A nanobody against a DUF4325 domain-containing protein

The site considered here, on a DUF4325 domain-containing protein from Acinetobacter, mixes acidic and aliphatic side chains across helices that adjoin a strand. A binder must cover the nonpolar surface while accommodating carboxylates that are costly to remove from water.

The target sequence is: MIKVFSLPYGDLASRTLAVPFRQMLETAFIEDKSSIIELDLKAVQSISESYADELFGILVKEFGVETVLDRMKIINADDYVLESIASVIDRRATNFC

The starting nanobody is: EVQLVESGGGLVQPGGSLRLSCAASGFGFRIIYAAWYRQAPGKGRELVAGITSSGRTGYADSVKGRFTISRDNAKNTLYLQMNSLRPEDTAVYYCAALVRDLRTNVASYHWGQGTLVTVSS

In silico complex, binder last:
Amino acid sequence: MIKVFSLPYGDLASRTLAVPFRQMLETAFIEDKSSIIELDLKAVQSISESYADELFGILVKEFGVETVLDRMKIINADDYVLESIASVIDRRATNFC
Amino acid sequence: EVQLVESGGGLVQPGGSLRLSCAASGFGFRIIYAAWYRQAPGKGRELVAGITSSGRTGYADSVKGRFTISRDNAKNTLYLQMNSLRPEDTAVYYCAALVRDLRTNVASYHWGQGTLVTVSS
Repeated sequence: MIKVFSLPYGDLASRTLAVPFRQMLETAFIEDKSSIIELDLKAVQSISESYADELFGILVKEFGVETVLDRMKIINADDYVLESIASVIDRRATNFC
Repeated sequence: EVQLVESGGGLVQPGGSLRLSCAASGFGFRIIYAAWYRQAPGKGRELVAGITSSGRTGYADSVKGRFTISRDNAKNTLYLQMNSLRPEDTAVYYCAALVRDLRTNVASYHWGQGTLVTVSS
């Protein structure tokens, strides 16, 4: 099953504002372990490191890099937004204790 | 649809070298970000090295100075040069790429099937 979520318009910079979206994604990951989660970033102009870490990095810490990368698709994002997201995911996927 | 195929794994003695390759094939795509991950028995997958489209690299502390990631954008191929190999480097090595489908504008990660690297006497 595919579950679709849209991120808000603009320059996403506040970690605090990312928390509700991360919590919705957490619920989606837990409710149906086979679902594909599709994020629509059409409205996103830029994303800060702190917002991306709260939204994606913490999910990687919680569910593991394999689960997050296998189940998540991102549509309509600019390349530099995608690179920012990837770098945050990689930081959480290192083997630091 | 994009497929990643790793090659270059094998058995090597401690202190030896291997070069891994990951070839991406398919139609109408662009690789936004690419990385090597590895998975040792009984452990989860962990990042080894990553590289951006502009060529900026990052490495896990355990491999810094011994491993070098590179990419050839014209060939859609990712490489990992592994030098001074140690028994703790034994793992299945996976390439991963964040790939944009140019028709649909969907970006998703793709994994290769993995190539086994064994470092043993």

Residues are numbered sequentially along each chain, without an antibody numbering scheme. All structures and outcomes are computed, and none has been confirmed by experiment. Each round applies one or two changes to the parent, meaning the best design so far.

In the first round, R100→Y/Y109→F is predicted to bind far worse than the parent. In the binder's CDR3, R100 forms a salt bridge with target D79 and a hydrogen bond to the backbone of A77, whereas tyrosine only grazes the target. F109 keeps the contact with target L69 and adds I89, but framework residues Y37 and L47 lose interactions with target A93. The missing charge pair is a plausible cause, although the two changes cannot be separated.

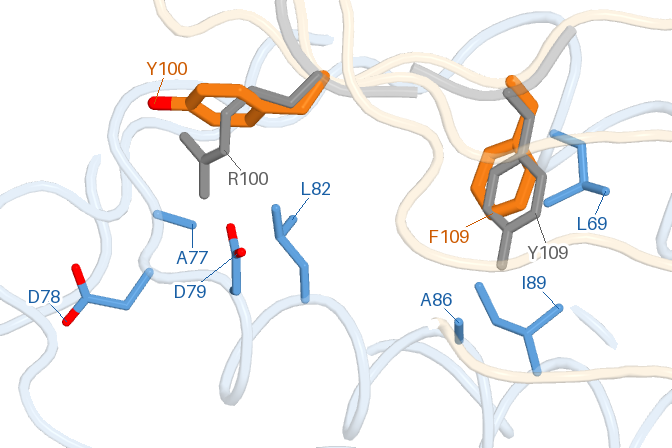
R100→Y/Y109→F near target L69, A77, D79 and I89, with old side chains gray, new ones orange and target residues blue. Throughout, dashed lines are the polar contacts of just the one model drawn; the text goes by what most predictions agree on, which may be fewer bonds.

The modelled interface of V106→K/A107→F is far poorer than the parent's. These CDR3 residues originally follow the target strand: V106 rests on K73 and I75, while A107 pairs backbone to backbone with I74 and touches the helix at L82. Larger side chains may disrupt this close approach, but the variant cannot be placed reliably, so its contacts are unknown.

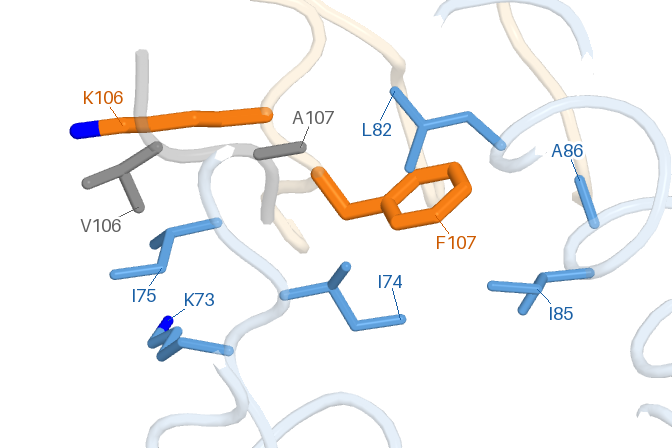
V106→K/A107→F beside target K73, I74, I75 and L82.

With A107→Q, predicted binding moves sharply downward from the parent. Again no dependable bound structure emerges. Since this change stands alone, it suggests that glutamine is too large or too polar for the space that alanine occupies by target I74 and L82.

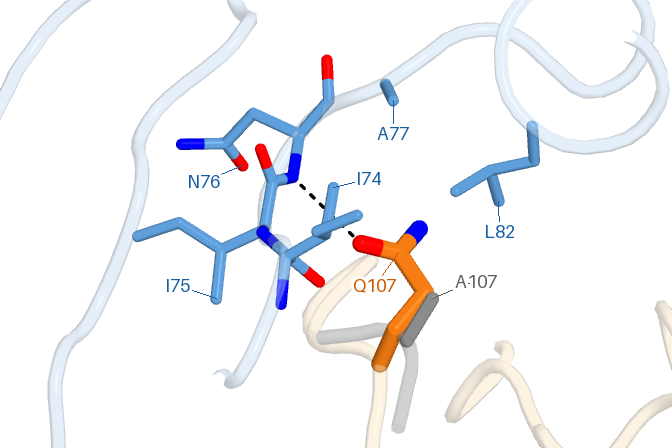
A107→Q with target I74, I75, N76 and L82.

In the Y33→F variant, computed recognition of the target is poorer. This CDR1 ring still lies against target A86 and D90, but without its hydroxyl it cannot hydrogen-bond to D90. Binder L47 also loses its hold on target A93. The aspartate probably needs a polar partner when a side chain covers it.

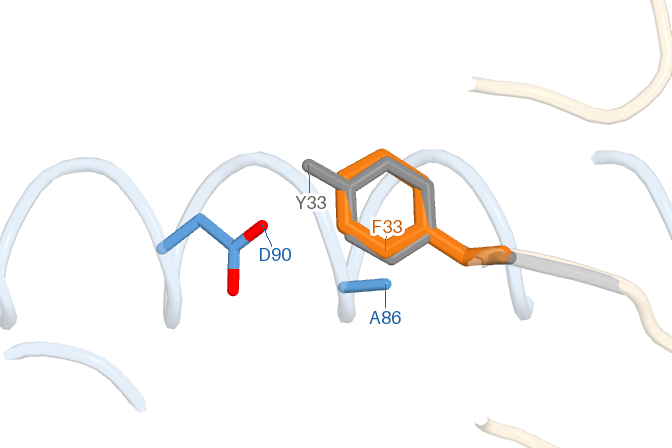
Y33→F next to target A86 and D90.

If Y33→F/R56→L is applied, binding is expected to go down steeply. F33 again lacks the bond to target D90, and binder L47 leaves target T94. In CDR2, R56 only brushes target E83, and leucine finds no stable contact. Comparison with Y33→F alone implies an added cost from R56→L, perhaps through loss of positive charge near an acidic surface, though the direct contacts explain little.

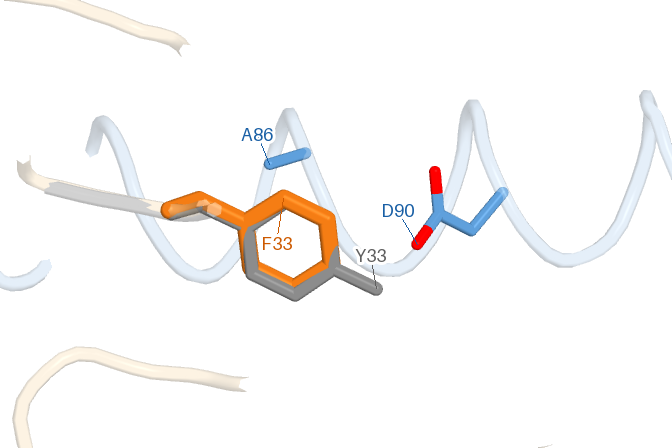
The Y33→F change of this pair, with target A86 and D90.

Against the parent, I32→F/R100→V is predicted to be much the weaker binder. I32 in CDR1 originally sits against target D79 and L82, and binder R100 pairs with the same aspartate. Valine cannot supply that charge, and phenylalanine may crowd the helix, but the modelled complex is too uncertain to confirm either explanation.

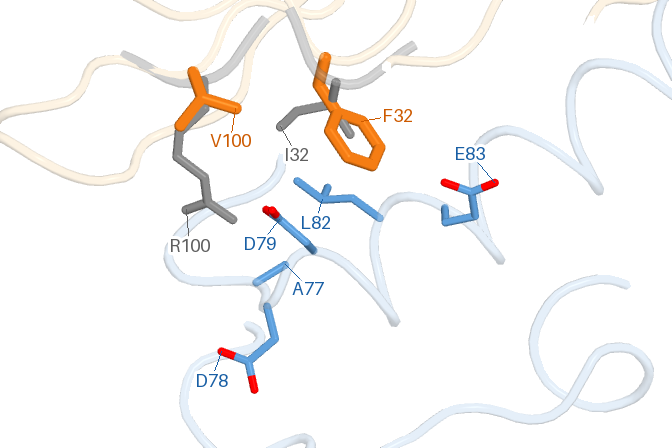
I32→F/R100→V around target A77, D79, L82 and E83.

G58→R/Y109→W is predicted to bind better than the parent, and both changes are carried forward. Where Y109 meets only target L69, tryptophan spans L69, M72, I74, A86 and I89, a nonpolar patch suited to its broad ring. In CDR2, R58 adds a hydrogen bond to target S87 where glycine has no lasting contact. Either change, or both, could account for the gain.

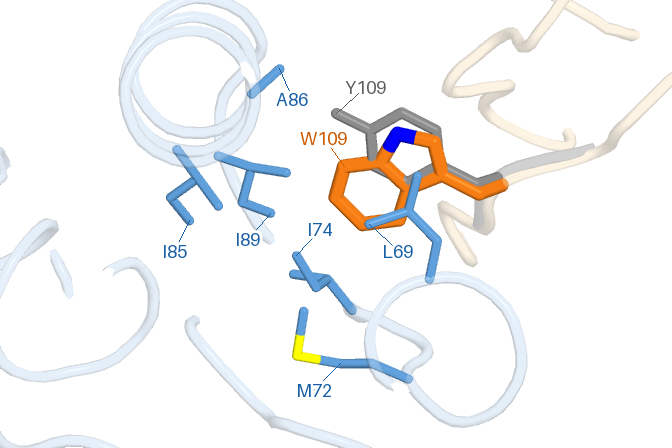
Y109→W among target L69, M72, I74, A86 and I89.

The modelled interface of Y33→R/S53→G is about equal to that of the new parent, which is retained. R33 keeps the packing on target A86 and D90 and replaces the hydrogen bond to D90 with a salt bridge. Glycine gives up the bond from S53 in CDR2 to target E83, which binder I32 now touches. Arginine thus seems an acceptable partner for the aspartate, although opposing effects may cancel.

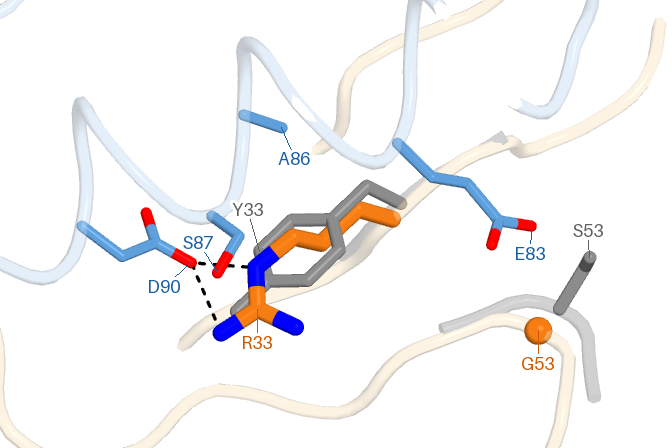
Y33→R/S53→G facing target E83, A86, S87 and D90.

After G50→T/R100→K, predicted binding moves neither clearly up nor down, and the parent stays. K100 preserves arginine's bonds to target A77 and D79 and also meets L82, suggesting that either cation can serve. T50 in CDR2 rests on target D90, which glycine scarcely reaches. Binder Y33 and S53 gain contacts with target S87 and E83, respectively, while binder R58 loses its hydrogen bond.

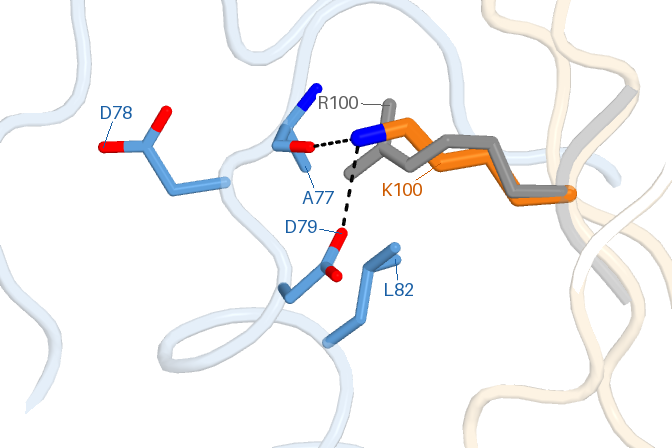
R100→K near target A77, D79 and L82.

In the Y33→F/A35→F variant, computed recognition is far poorer. Binder A35, in CDR1, lies just within reach of target D90, whereas F35 only skims L69. Both binder positions 33 and 37 lose their hydrogen bonds to D90, and Y37 also leaves target V65 and A93, as though displaced by the added ring. A new salt bridge from binder R58 to the aspartate evidently does not compensate.

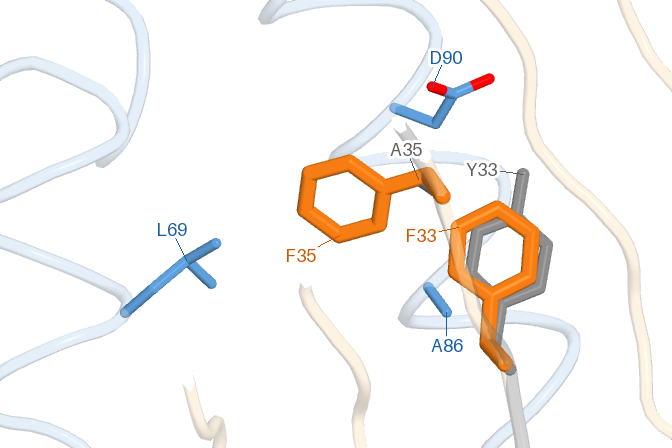
Y33→F/A35→F with target L69, A86 and D90.

If Y33→V/G50→L is applied, binding is expected to go down. V33 contacts target E83 and A86 but no longer reaches D90, which binder L50 now covers without offering a hydrogen bond. Binder R58 trades its bond to target S87 for contact with R91. The result is consistent with a penalty for replacing the carboxylate's polar partner with hydrocarbon.

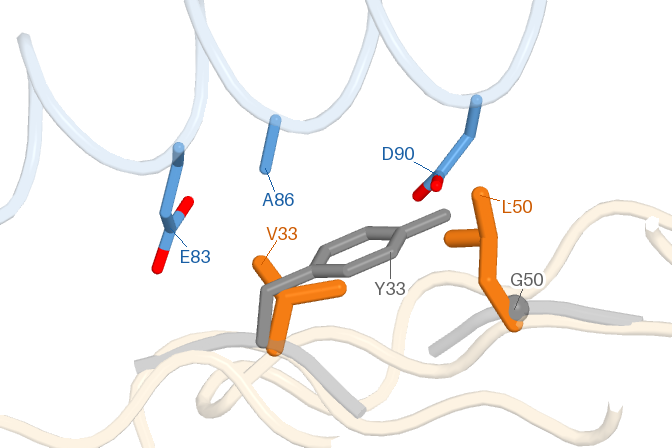
Y33→V/G50→L beside target E83, A86 and D90.

Compared with the parent, I32→R/V106→I is predicted to be the weaker binder. R32 keeps the packing on target D79 and L82 and adds a salt bridge to D79, while I106 retains target K73 but loses I75. The extra charge may bring little, since binder R30 and R100 already pair with that aspartate in the starting design, but neither change is tested alone.

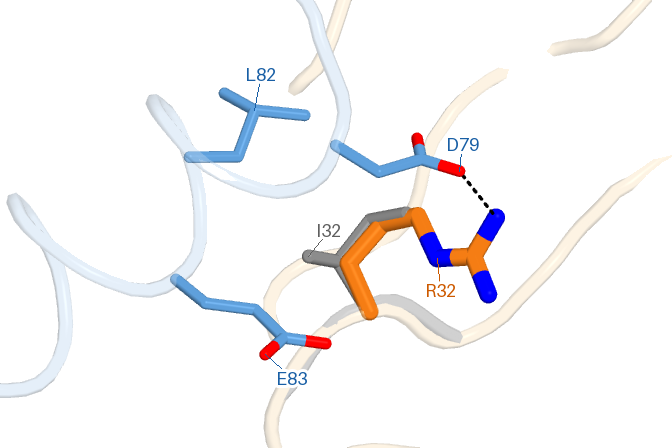
I32→R near target D79, L82 and E83.

I32→L/A107→T is predicted to bind far worse than the parent. L32 keeps target L82 but loses D79, and T107 preserves both the backbone bond to target I74 and the contact with L82. These small differences do not explain so large a drop, although it agrees with the other rounds that enlarge binder A107.

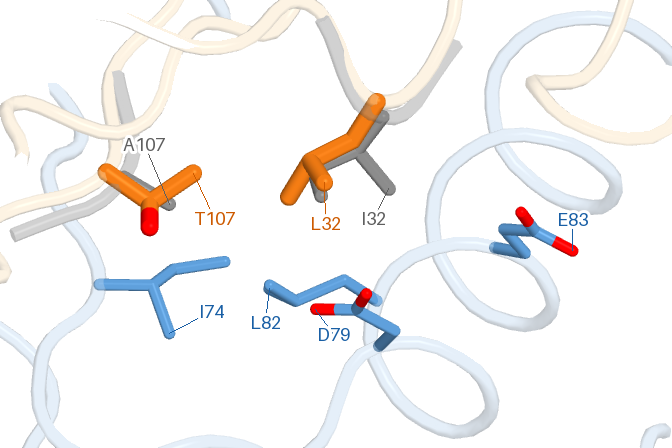
I32→L/A107→T with target I74, D79 and L82.

The modelled interface of T52→S/R100→K is better than the parent's, and this variant becomes the parent. S52 in CDR2 eases away from target E83, against which threonine packs, and K100 maintains the bonds to target A77 and D79. Binder I32 gains target E83, and binder R58 settles on target D90, though close to the like charge of R91. Since lysine brings no net gain alongside G50→T, the smaller serine may help, but its effect is not isolated.

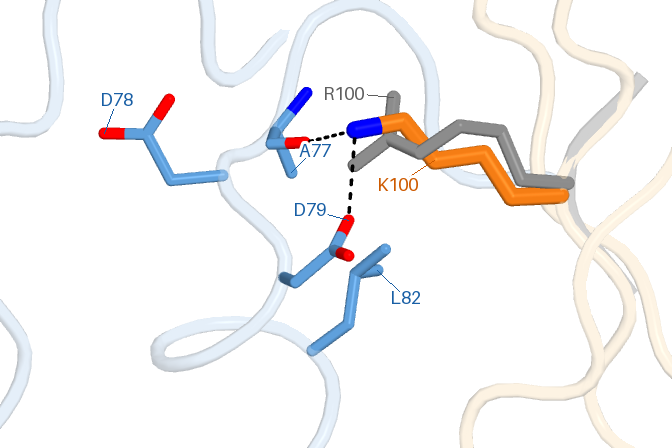
R100→K alongside target A77, D78, D79 and L82.

With I32→Y, predicted binding moves far below that of the parent. Tyrosine keeps target D79 and L82 and adds a hydrogen bond to D79, but loses E83. Farther away, binder Y37 and L47 lose hydrogen bonds to target D90 and A93, and binder W109 leaves target A86. The bulky ring probably shifts the whole binder at a cost that the new bond cannot repay.

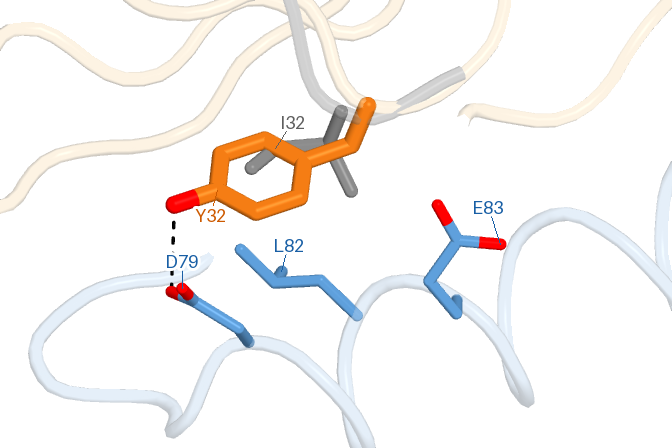
I32→Y facing target D79, L82 and E83.

In the Y33→H variant, computed recognition is better, and the change is carried forward. Histidine retains tyrosine's packing on target A86 and D90 and its hydrogen bond to D90, while adding a bond to E83. Binder S53 gains a backbone hydrogen bond with target E83, although binder Y37 loses its bond to the aspartate. With two ring nitrogens, the compact imidazole appears well suited to bridging these acids.

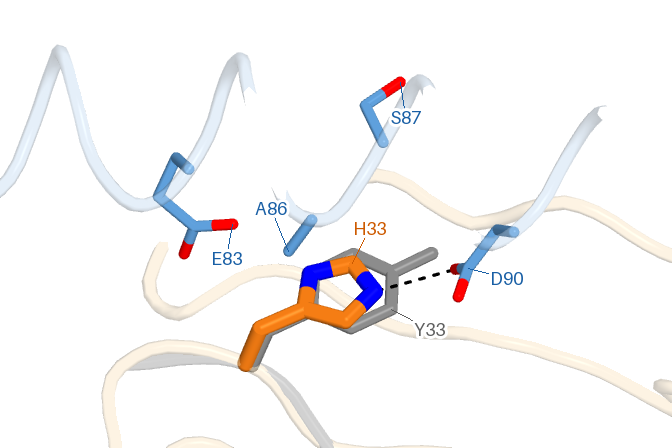
Y33→H with target E83, A86, S87 and D90.

If L98→Y/N105→I is applied, binding is expected to fall sharply. Both positions lie in CDR3. Y98 touches target L82 as leucine does, and I105 keeps the backbone pairing with target N76 but exchanges asparagine's additional hydrogen bond for packing. That lost bond or crowding by tyrosine may contribute, though the contacts leave the size of the drop unexplained.

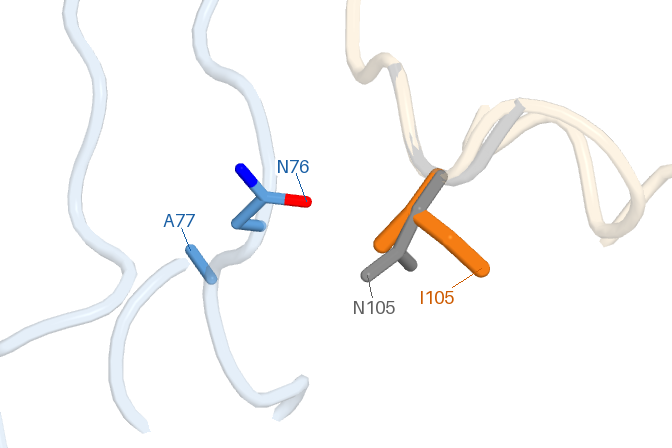
N105→I next to target N76 and A77.

The best design overall carries Y33→H/T52→S/G58→R/R100→K/Y109→W and is predicted to bind far better than the starting nanobody, through a confidently modelled interface.

Its sequence is: EVQLVESGGGLVQPGGSLRLSCAASGFGFRIIHAAWYRQAPGKGRELVAGISSSGRTRYADSVKGRFTISRDNAKNTLYLQMNSLRPEDTAVYYCAALVKDLRTNVASWHWGQGTLVTVSS

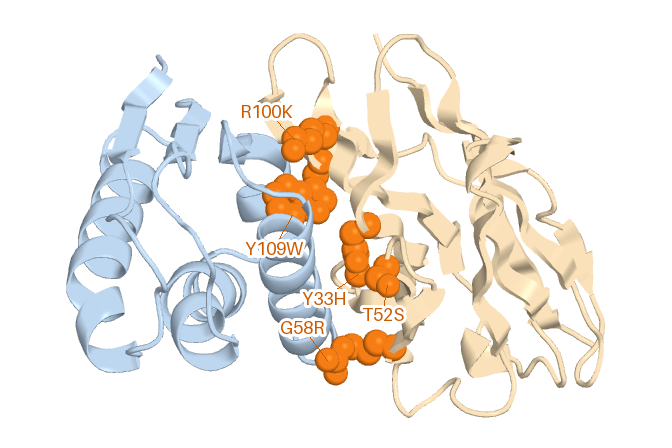
The final complex, with the target pale blue, the binder pale orange and side chains that differ from the start as orange spheres.

For this target, the predictions favor polar partners for the acids and closely fitted nonpolar side chains between them. Binder position 33 does best with a hydrogen-bond donor for target D90, especially histidine, which also reaches E83. Position 100 favors lysine or arginine opposite target D79. Tryptophan at 109 covers target L69, I74 and I89, although its benefit is seen only together with arginine at 58, just as that of serine at 52 is seen only with lysine at 100. Binder N105, V106 and A107 hold CDR3 along the target strand and adjoining loop, I32 and L98 meet target L82, and framework residues Y37, R45, L47 and W111 extend the interface over the helices.

The predictions disfavor a purely nonpolar side chain at binder position 33 and every tested replacement of I32 or A107. Variants that remove the charge at 56 or 100, or add a ring at 35 or 98, also fare poorly, though that evidence comes from paired changes. A new local bond appears to be worth little when it unsettles contacts elsewhere on the interface.